A binder for this site on the Mov34/MPN/PAD-1 family protein from Pseudomonas faces a mixed chemical problem. Loops, strands and a stretch of helix place charged and polar groups beside hydrophobic ones, and covering such a surface means compensating polar atoms for the water they lose.

Target sequence: MCQEIVFSWFDGQTRYVLIDQAPWSFLNSNAQFQSNSNEAGGILLGYRAGANIHIISATGPLPGDRRSRISFDRLDPGHQIAASEAWATSGGRIDYIGDWHTHPQRVPTPSSKDYLEWKKLIASVHALHLFAIVGTSQVRIWLSSELDRKIVPAFRT

Starting binder, a helical miniprotein of 63 residues: MTIMEILLEILKELIKIVKESDDDDDEEIEEIYEIIFYLMYILYIVGGMSDEELESFFEMLND

Backbone model:
Amino acid sequence: MCQEIVFSWFDGQTRYVLIDQAPWSFLNSNAQFQSNSNEAGGILLGYRAGANIHIISATGPLPGDRRSRISFDRLDPGHQIAASEAWATSGGRIDYIGDWHTHPQRVPTPSSKDYLEWKKLIASVHALHLFAIVGTSQVRIWLSSELDRKIVPAFRT
Amino acid sequence: MTIMEILLEILKELIKIVKESDDDDDEEIEEIYEIIFYLMYILYIVGGMSDEELESFFEMLND
């Protein structure tokens, strides 16, 4: 029996992020347990129910992505192709929800570069967007507030 | 001293504690990180912490 992974956050009221076991296991399988591992990353796909989010799949590193120990640039067209295909086959119900990448820390935090890139993305994207960082012990999640566009942490429930 | 000033000092002390720890498997350290994230959120949303200040605290935590 699958146990659901739930994060909660506050944006005027309590909102939820539900993550299915398959994408959760996939994200954690990419953790940087070895100090010389390149960062992994990709996109998150799922359903929007107002400000509540249900993540049902994730893409991972593809050959065209640019990776180093400390960075992940999502450049391979396969990520967009996966999002477009999910959208088309679901009648527009499955959408591109957010981005994820890994850090070699147990409890991950965004770098200055991550934070600045997130600010740029939410300035150009009007929808609520999710940012996940996968550490070696925890996954941490932030979301773009619909009230003021601030980057707000979510906490595991 | 205001409540927000007290919370900011607590945040700084907690960051110091986790950054000086050398125990990778310490559950208490992970719990302190949770408190740090809650304090950063409160100070950012309620306490008037700027985006620039928030970024600097993230950078301290990343080394």

All structures here are computed, and the effect of each swap is inferred from predictions, not measured. The binder meets the target mainly through its second and third helices. Each design is made from, and compared with, the best so far, called the current lead.

## Design 1: E34→H

With E34→H in binder helix 2, predicted binding is weaker. The glutamate forms a salt bridge with target R140 and lies against target F155. Histidine lacks the negative charge, a likely cause, although the new complex is too uncertain to inspect.

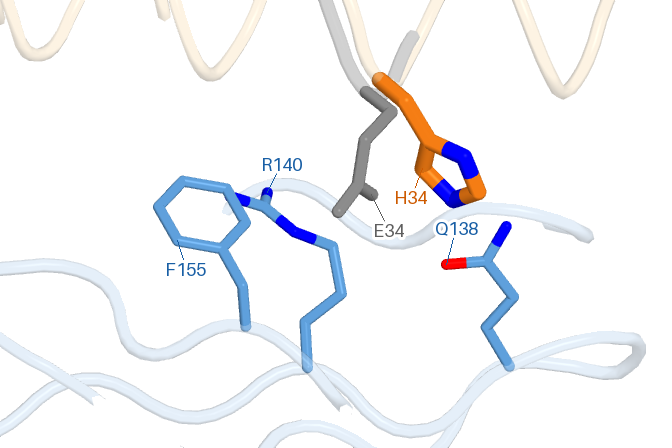
E34→H, with the old side chain in gray, the new one in orange, and target Q138, R140 and F155 in blue. In every panel, a dashed line is a polar contact in that particular model; only those that persist from model to model count as bonds in the text.

## Design 2: E34→K

E34→K scores far below the current lead. No reliable arrangement emerges, but lysine would put a positive charge beside target R140. Both swaps at this position fit one reading: removing the acid is costly, and reversing its charge is costlier.

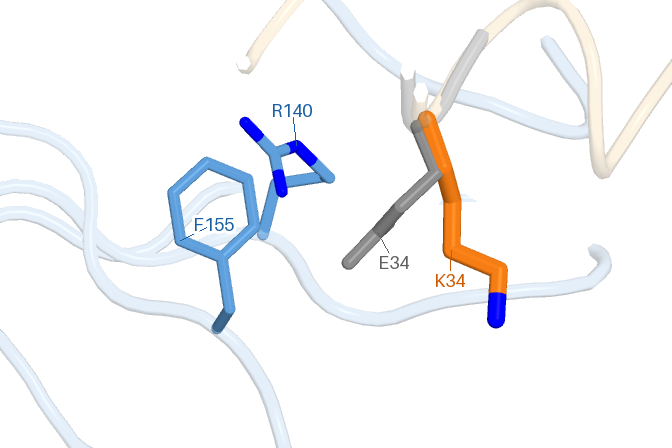
E34→K beside target R140 and F155.

## Design 3: E30→D and Y41→A

Together, E30→D and Y41→A in helix 2 underperform in silico. Binder E30 pairs with target R106, touches V107 and hydrogen-bonds to S137 and Q138, while binder Y41 covers target V152 and P153. Both replacements are shorter and may lose reach, but the model is unsettled, and this pair cannot tell us which matters.

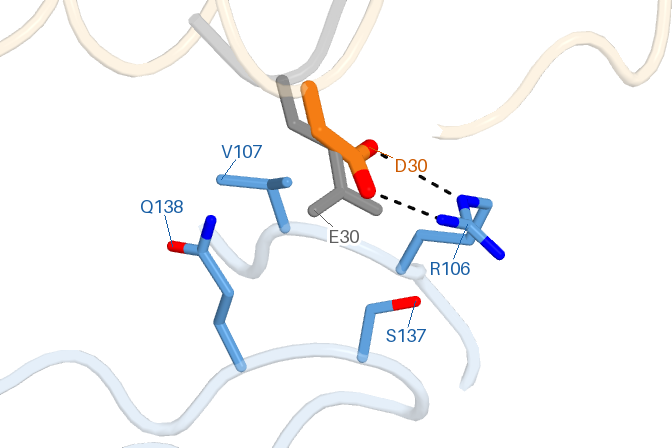
E30→D among target R106, V107, S137 and Q138.

## Design 4: Y44→Q

Predicted binding is reduced by Y44→Q. This helix 2 tyrosine hydrogen-bonds to target Y115 and rests against target K150. Glutamine may be unable to do both jobs without a ring, though its placement is uncertain.

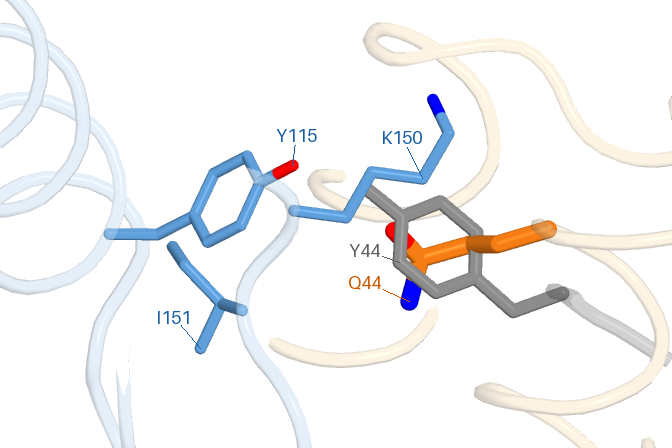
Y44→Q near target Y115, K150 and I151.

## Design 5: I45→R and F58→Y

With I45→R and F58→Y, the modelled interaction gets stronger, and both swaps enter the current lead. On helix 2, isoleucine only grazes target K150. Arginine reaches further, forming salt bridges with target D11 and D148, hydrogen-bonding to the backbone of target F10 and lying along K150 and V152.

On helix 3, the ring at position 58 keeps its contact with target P110 and trades Y115 for T109, while the new hydroxyl allows a hydrogen bond to target W142. Binder Y44 also gains contact with target V152. Both swaps find polar partners, so neither can take sole credit.

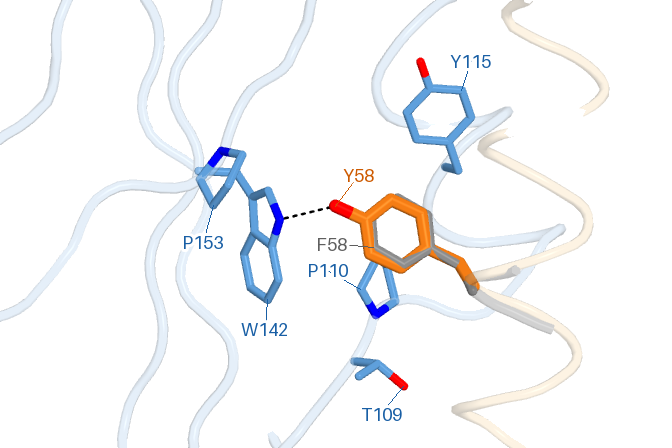
F58→Y among target T109, P110, Y115, W142 and P153.

## Design 6: Y33→K

Y33→K makes predicted binding much weaker. The helix 2 tyrosine leans on target V107, and there is no dependable structure for its replacement. Lysine probably covers valine poorly and may be repelled by neighbouring target R106.

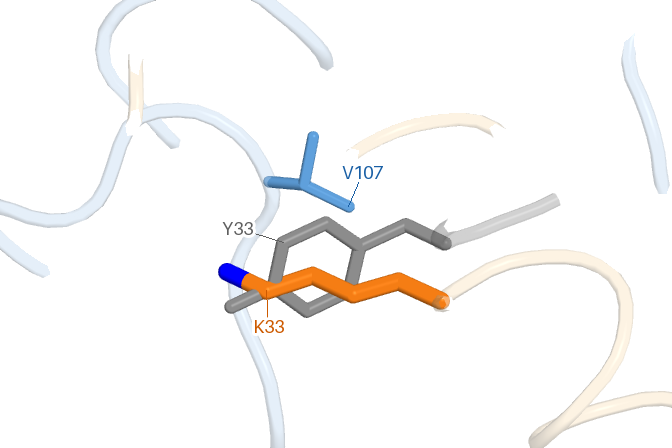
Y33→K next to target V107.

## Design 7: E30→H

E30→H underperforms by a wide margin in silico. Glutamate engages target R106, V107, S137 and Q138, whereas histidine merely brushes Q138. Binder D24 settles against R106, apparently too little to replace that network.

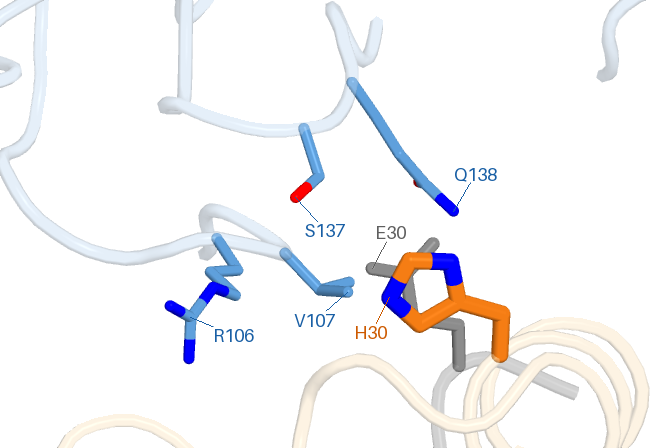
E30→H with target R106, V107, S137 and Q138.

## Design 8: F37→L

After F37→L, the modelled interaction gets weaker. From helix 2, phenylalanine spans target V107, T109, R140 and F155, but leucine reaches only T109. Among other shifts, binder E34 loses its salt bridge to target R140 and contacts Q138. The broad ring seems to fill this space and steady its neighbours.

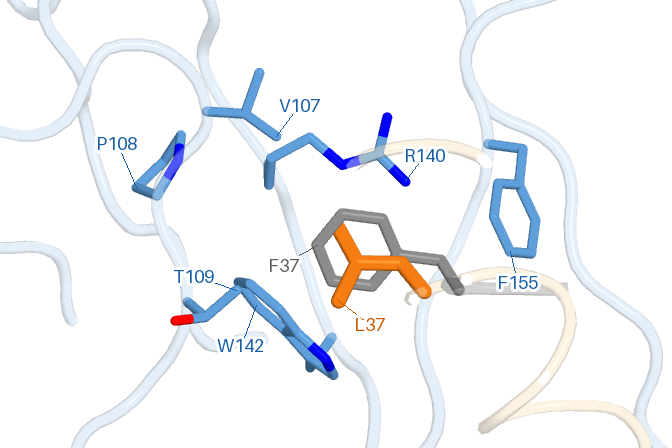
F37→L amid target V107, T109, R140 and F155.

## Design 9: D25→G and Y58→H

The pair D25→G and Y58→H scores below the current lead. Glycine, in a binder loop, gives up a salt bridge to target R106. Histidine loses target T109 and W142 and hydrogen-bonds to Y115 instead. The bridge from binder E34 to target R140 also disappears. Either swap could be responsible.

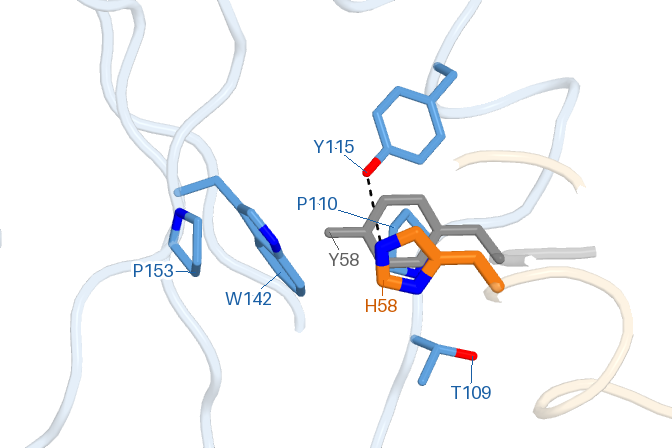
Y58→H near target T109, P110, Y115 and W142.

## Design 10: E30→Q

Predicted binding is sharply reduced by E30→Q. Glutamine keeps the hydrogen bond to target Q138 but loses R106, V107 and S137. Because the amide is nearly the same size as the acid, the comparison points to charge as the important property.

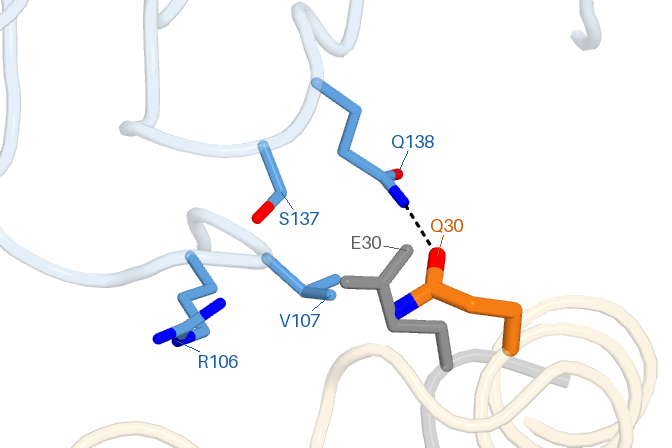
E30→Q facing target R106, V107, S137 and Q138.

## Design 11: M60→Q

M60→Q outperforms the current lead in silico and is carried forward. Neither side chain at this helix 3 position makes lasting contact with the target, so the contacts do not explain the gain.

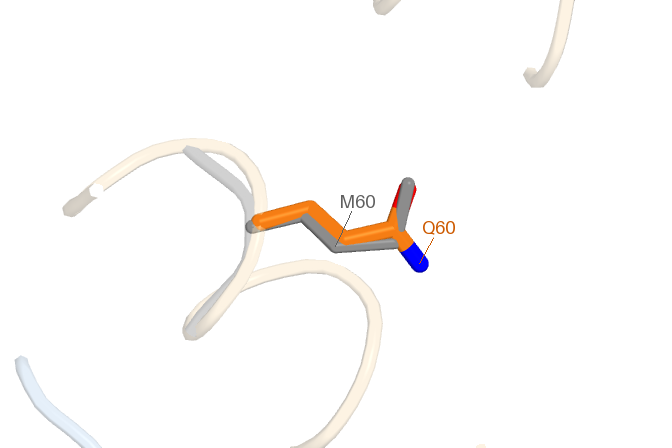
M60→Q, with no target residue close enough to draw.

## Design 12: D26→N

With D26→N, predicted binding is weaker. Neither residue, early in helix 2, holds a steady target contact in this comparison. Farther away, binder N62 loses a backbone hydrogen bond to target Q105 and its contact with S111, but the link to the swap is unclear.

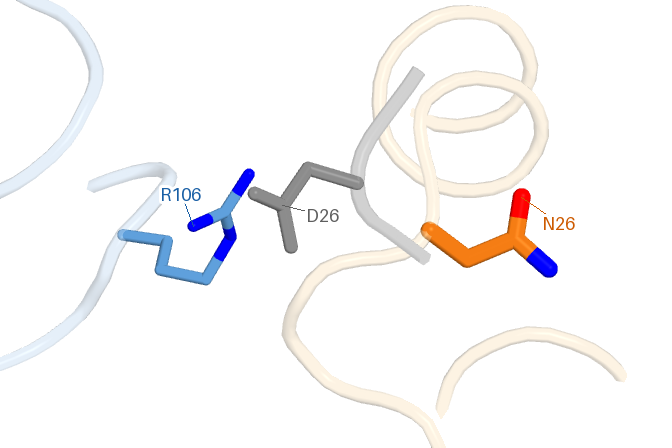
D26→N near target R106.

## Design 13: Y38→L

Y38→L leaves predicted binding essentially unchanged and is not kept. Both helix 2 side chains sit against target F155, although binder E34 loses its own contact there. An aliphatic group appears to serve about as well as the ring.

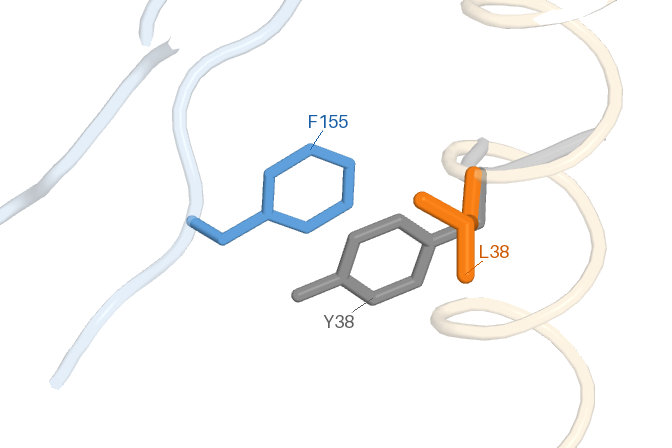
Y38→L beside target F155.

## Design 14: E30→D and Y33→R

Combining E30→D with Y33→R makes the modelled interaction far weaker. Aspartate retains target R106 and V107 but, one carbon shorter, misses the hydrogen bonds to S137 and Q138. Arginine still touches V107, yet brings positive charge near R106. Lost reach and repulsion are both plausible, and cannot be separated here.

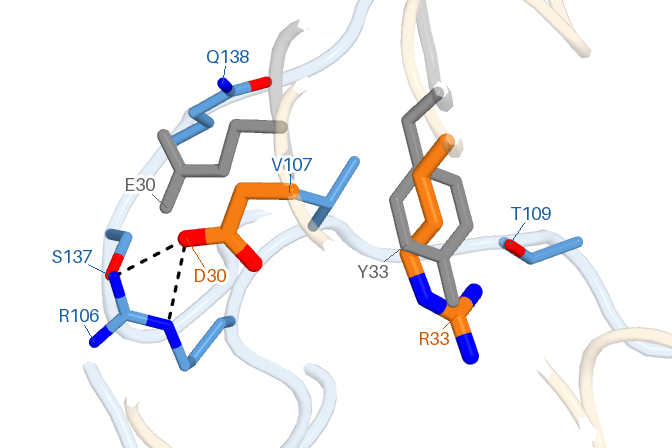
E30→D and Y33→R with target R106, V107, T109, S137 and Q138.

## Design 15: E55→I

Predicted binding is improved by E55→I, which joins the current lead. Just before the swap, this helix 3 glutamate touches target S112, Y115 and L116 without a salt bridge or hydrogen bond. Isoleucine keeps S112 and Y115, while binder E59 gains packing against S112 and binder N62 loses it at target S111. A nonpolar side chain may help by sparing the cost of stripping water from an unpaired charge.

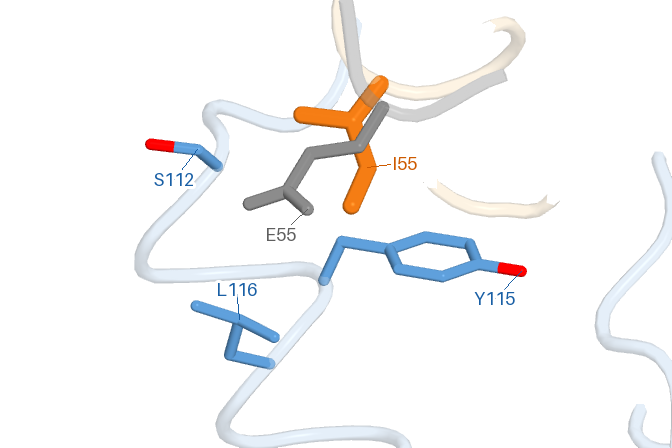
E55→I alongside target S112, Y115 and L116.

## Design 16: Y41→A

On its own, Y41→A scores about level with the current lead, which keeps its tyrosine. Alanine still touches target P153 but loses V152 and the hydrogen bond to the target's F10 backbone, while binder D25 gains a salt bridge to target R106. This tolerance suggests that E30→D causes the loss in design 3, though the surrounding sequence now differs.

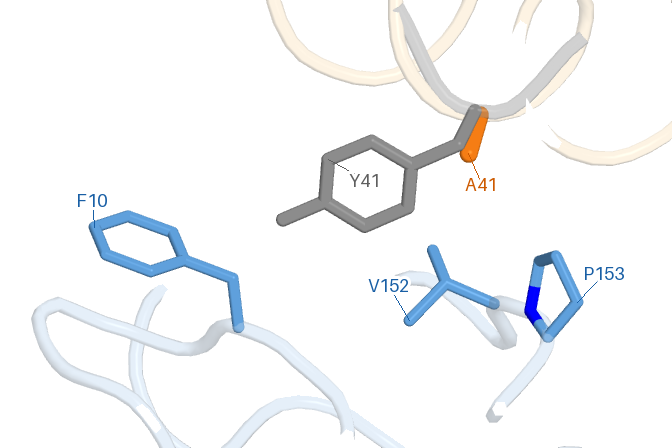
Y41→A near target F10, V152 and P153.

## Design 17: Y41→R and Y44→A

Y41→R with Y44→A scores far below the current lead. The complex cannot be modelled reliably, but alanine removes a side chain that hydrogen-bonds to target Y115 and covers K150 and V152. That loss would agree with Y44→Q, although arginine at binder position 41 may also contribute.

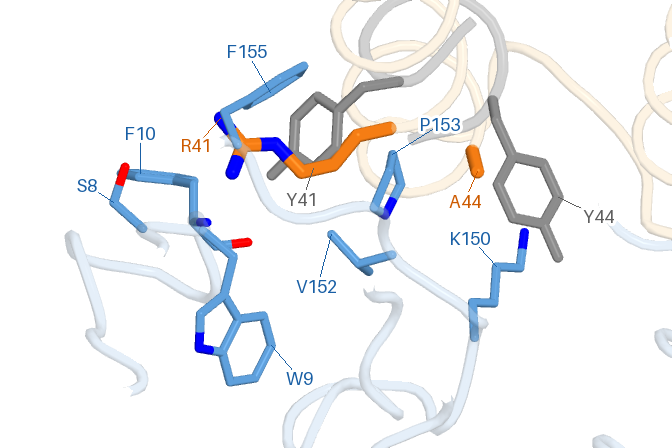
Y41→R and Y44→A with target F10, K150, V152 and P153.

## Design 18: D26→S and I32→V

Predicted binding is about the same with D26→S and I32→V, and neither is adopted. In the current lead, binder D26 now forms a salt bridge with target R106, which serine gives up. Position 32, also in helix 2, has no stable target contact either way. The contacts do not explain why this pair is tolerated when D26→N is not.

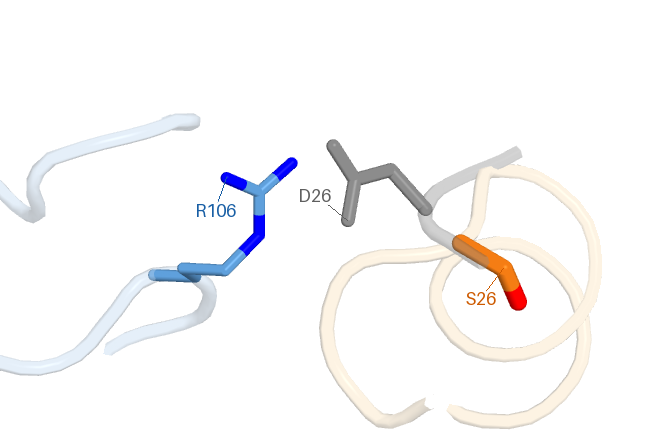
D26→S beside target R106.

## What this target wants

The best design overall is design 15, carrying I45→R, E55→I, F58→Y and M60→Q. It scores far above the starting binder, and its interface is predicted with confidence.

Final sequence: MTIMEILLEILKELIKIVKESDDDDDEEIEEIYEIIFYLMYILYRVGGMSDEELISFYEQLND

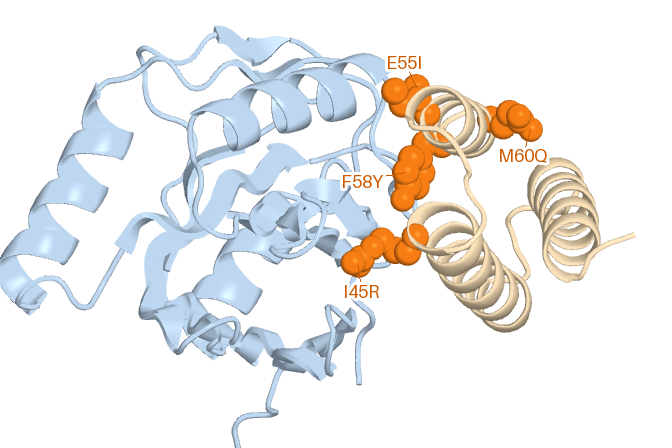
The final complex, with the target in pale blue, the binder in pale orange and the side chains that differ from the start as orange spheres.

On binder helix 2, the predictions favor glutamates at 30 and 34, facing target R106 and R140, with E30 long enough to reach target S137 and Q138 too. They also favor aromatic rings: Y33 on target V107, F37 between target V107 and F155, and Y44 at target Y115 and K150. Binder positions 38 and 41 are more forgiving, accepting leucine and alanine respectively.

Binder R45, reaching target D11 and D148, and binder Y58, bonding to target W142, are favored as a pair. Helix 3 also does better in silico with nonpolar isoleucine at 55 and, for unexplained reasons, glutamine at 60.

The predictions argue against neutralizing either key glutamate, placing positive charge at binder position 33 or 34, or giving up the rings at 37 and 44. Overall, they favor charges that meet opposite charges on the target, with broad rings covering the surface between them.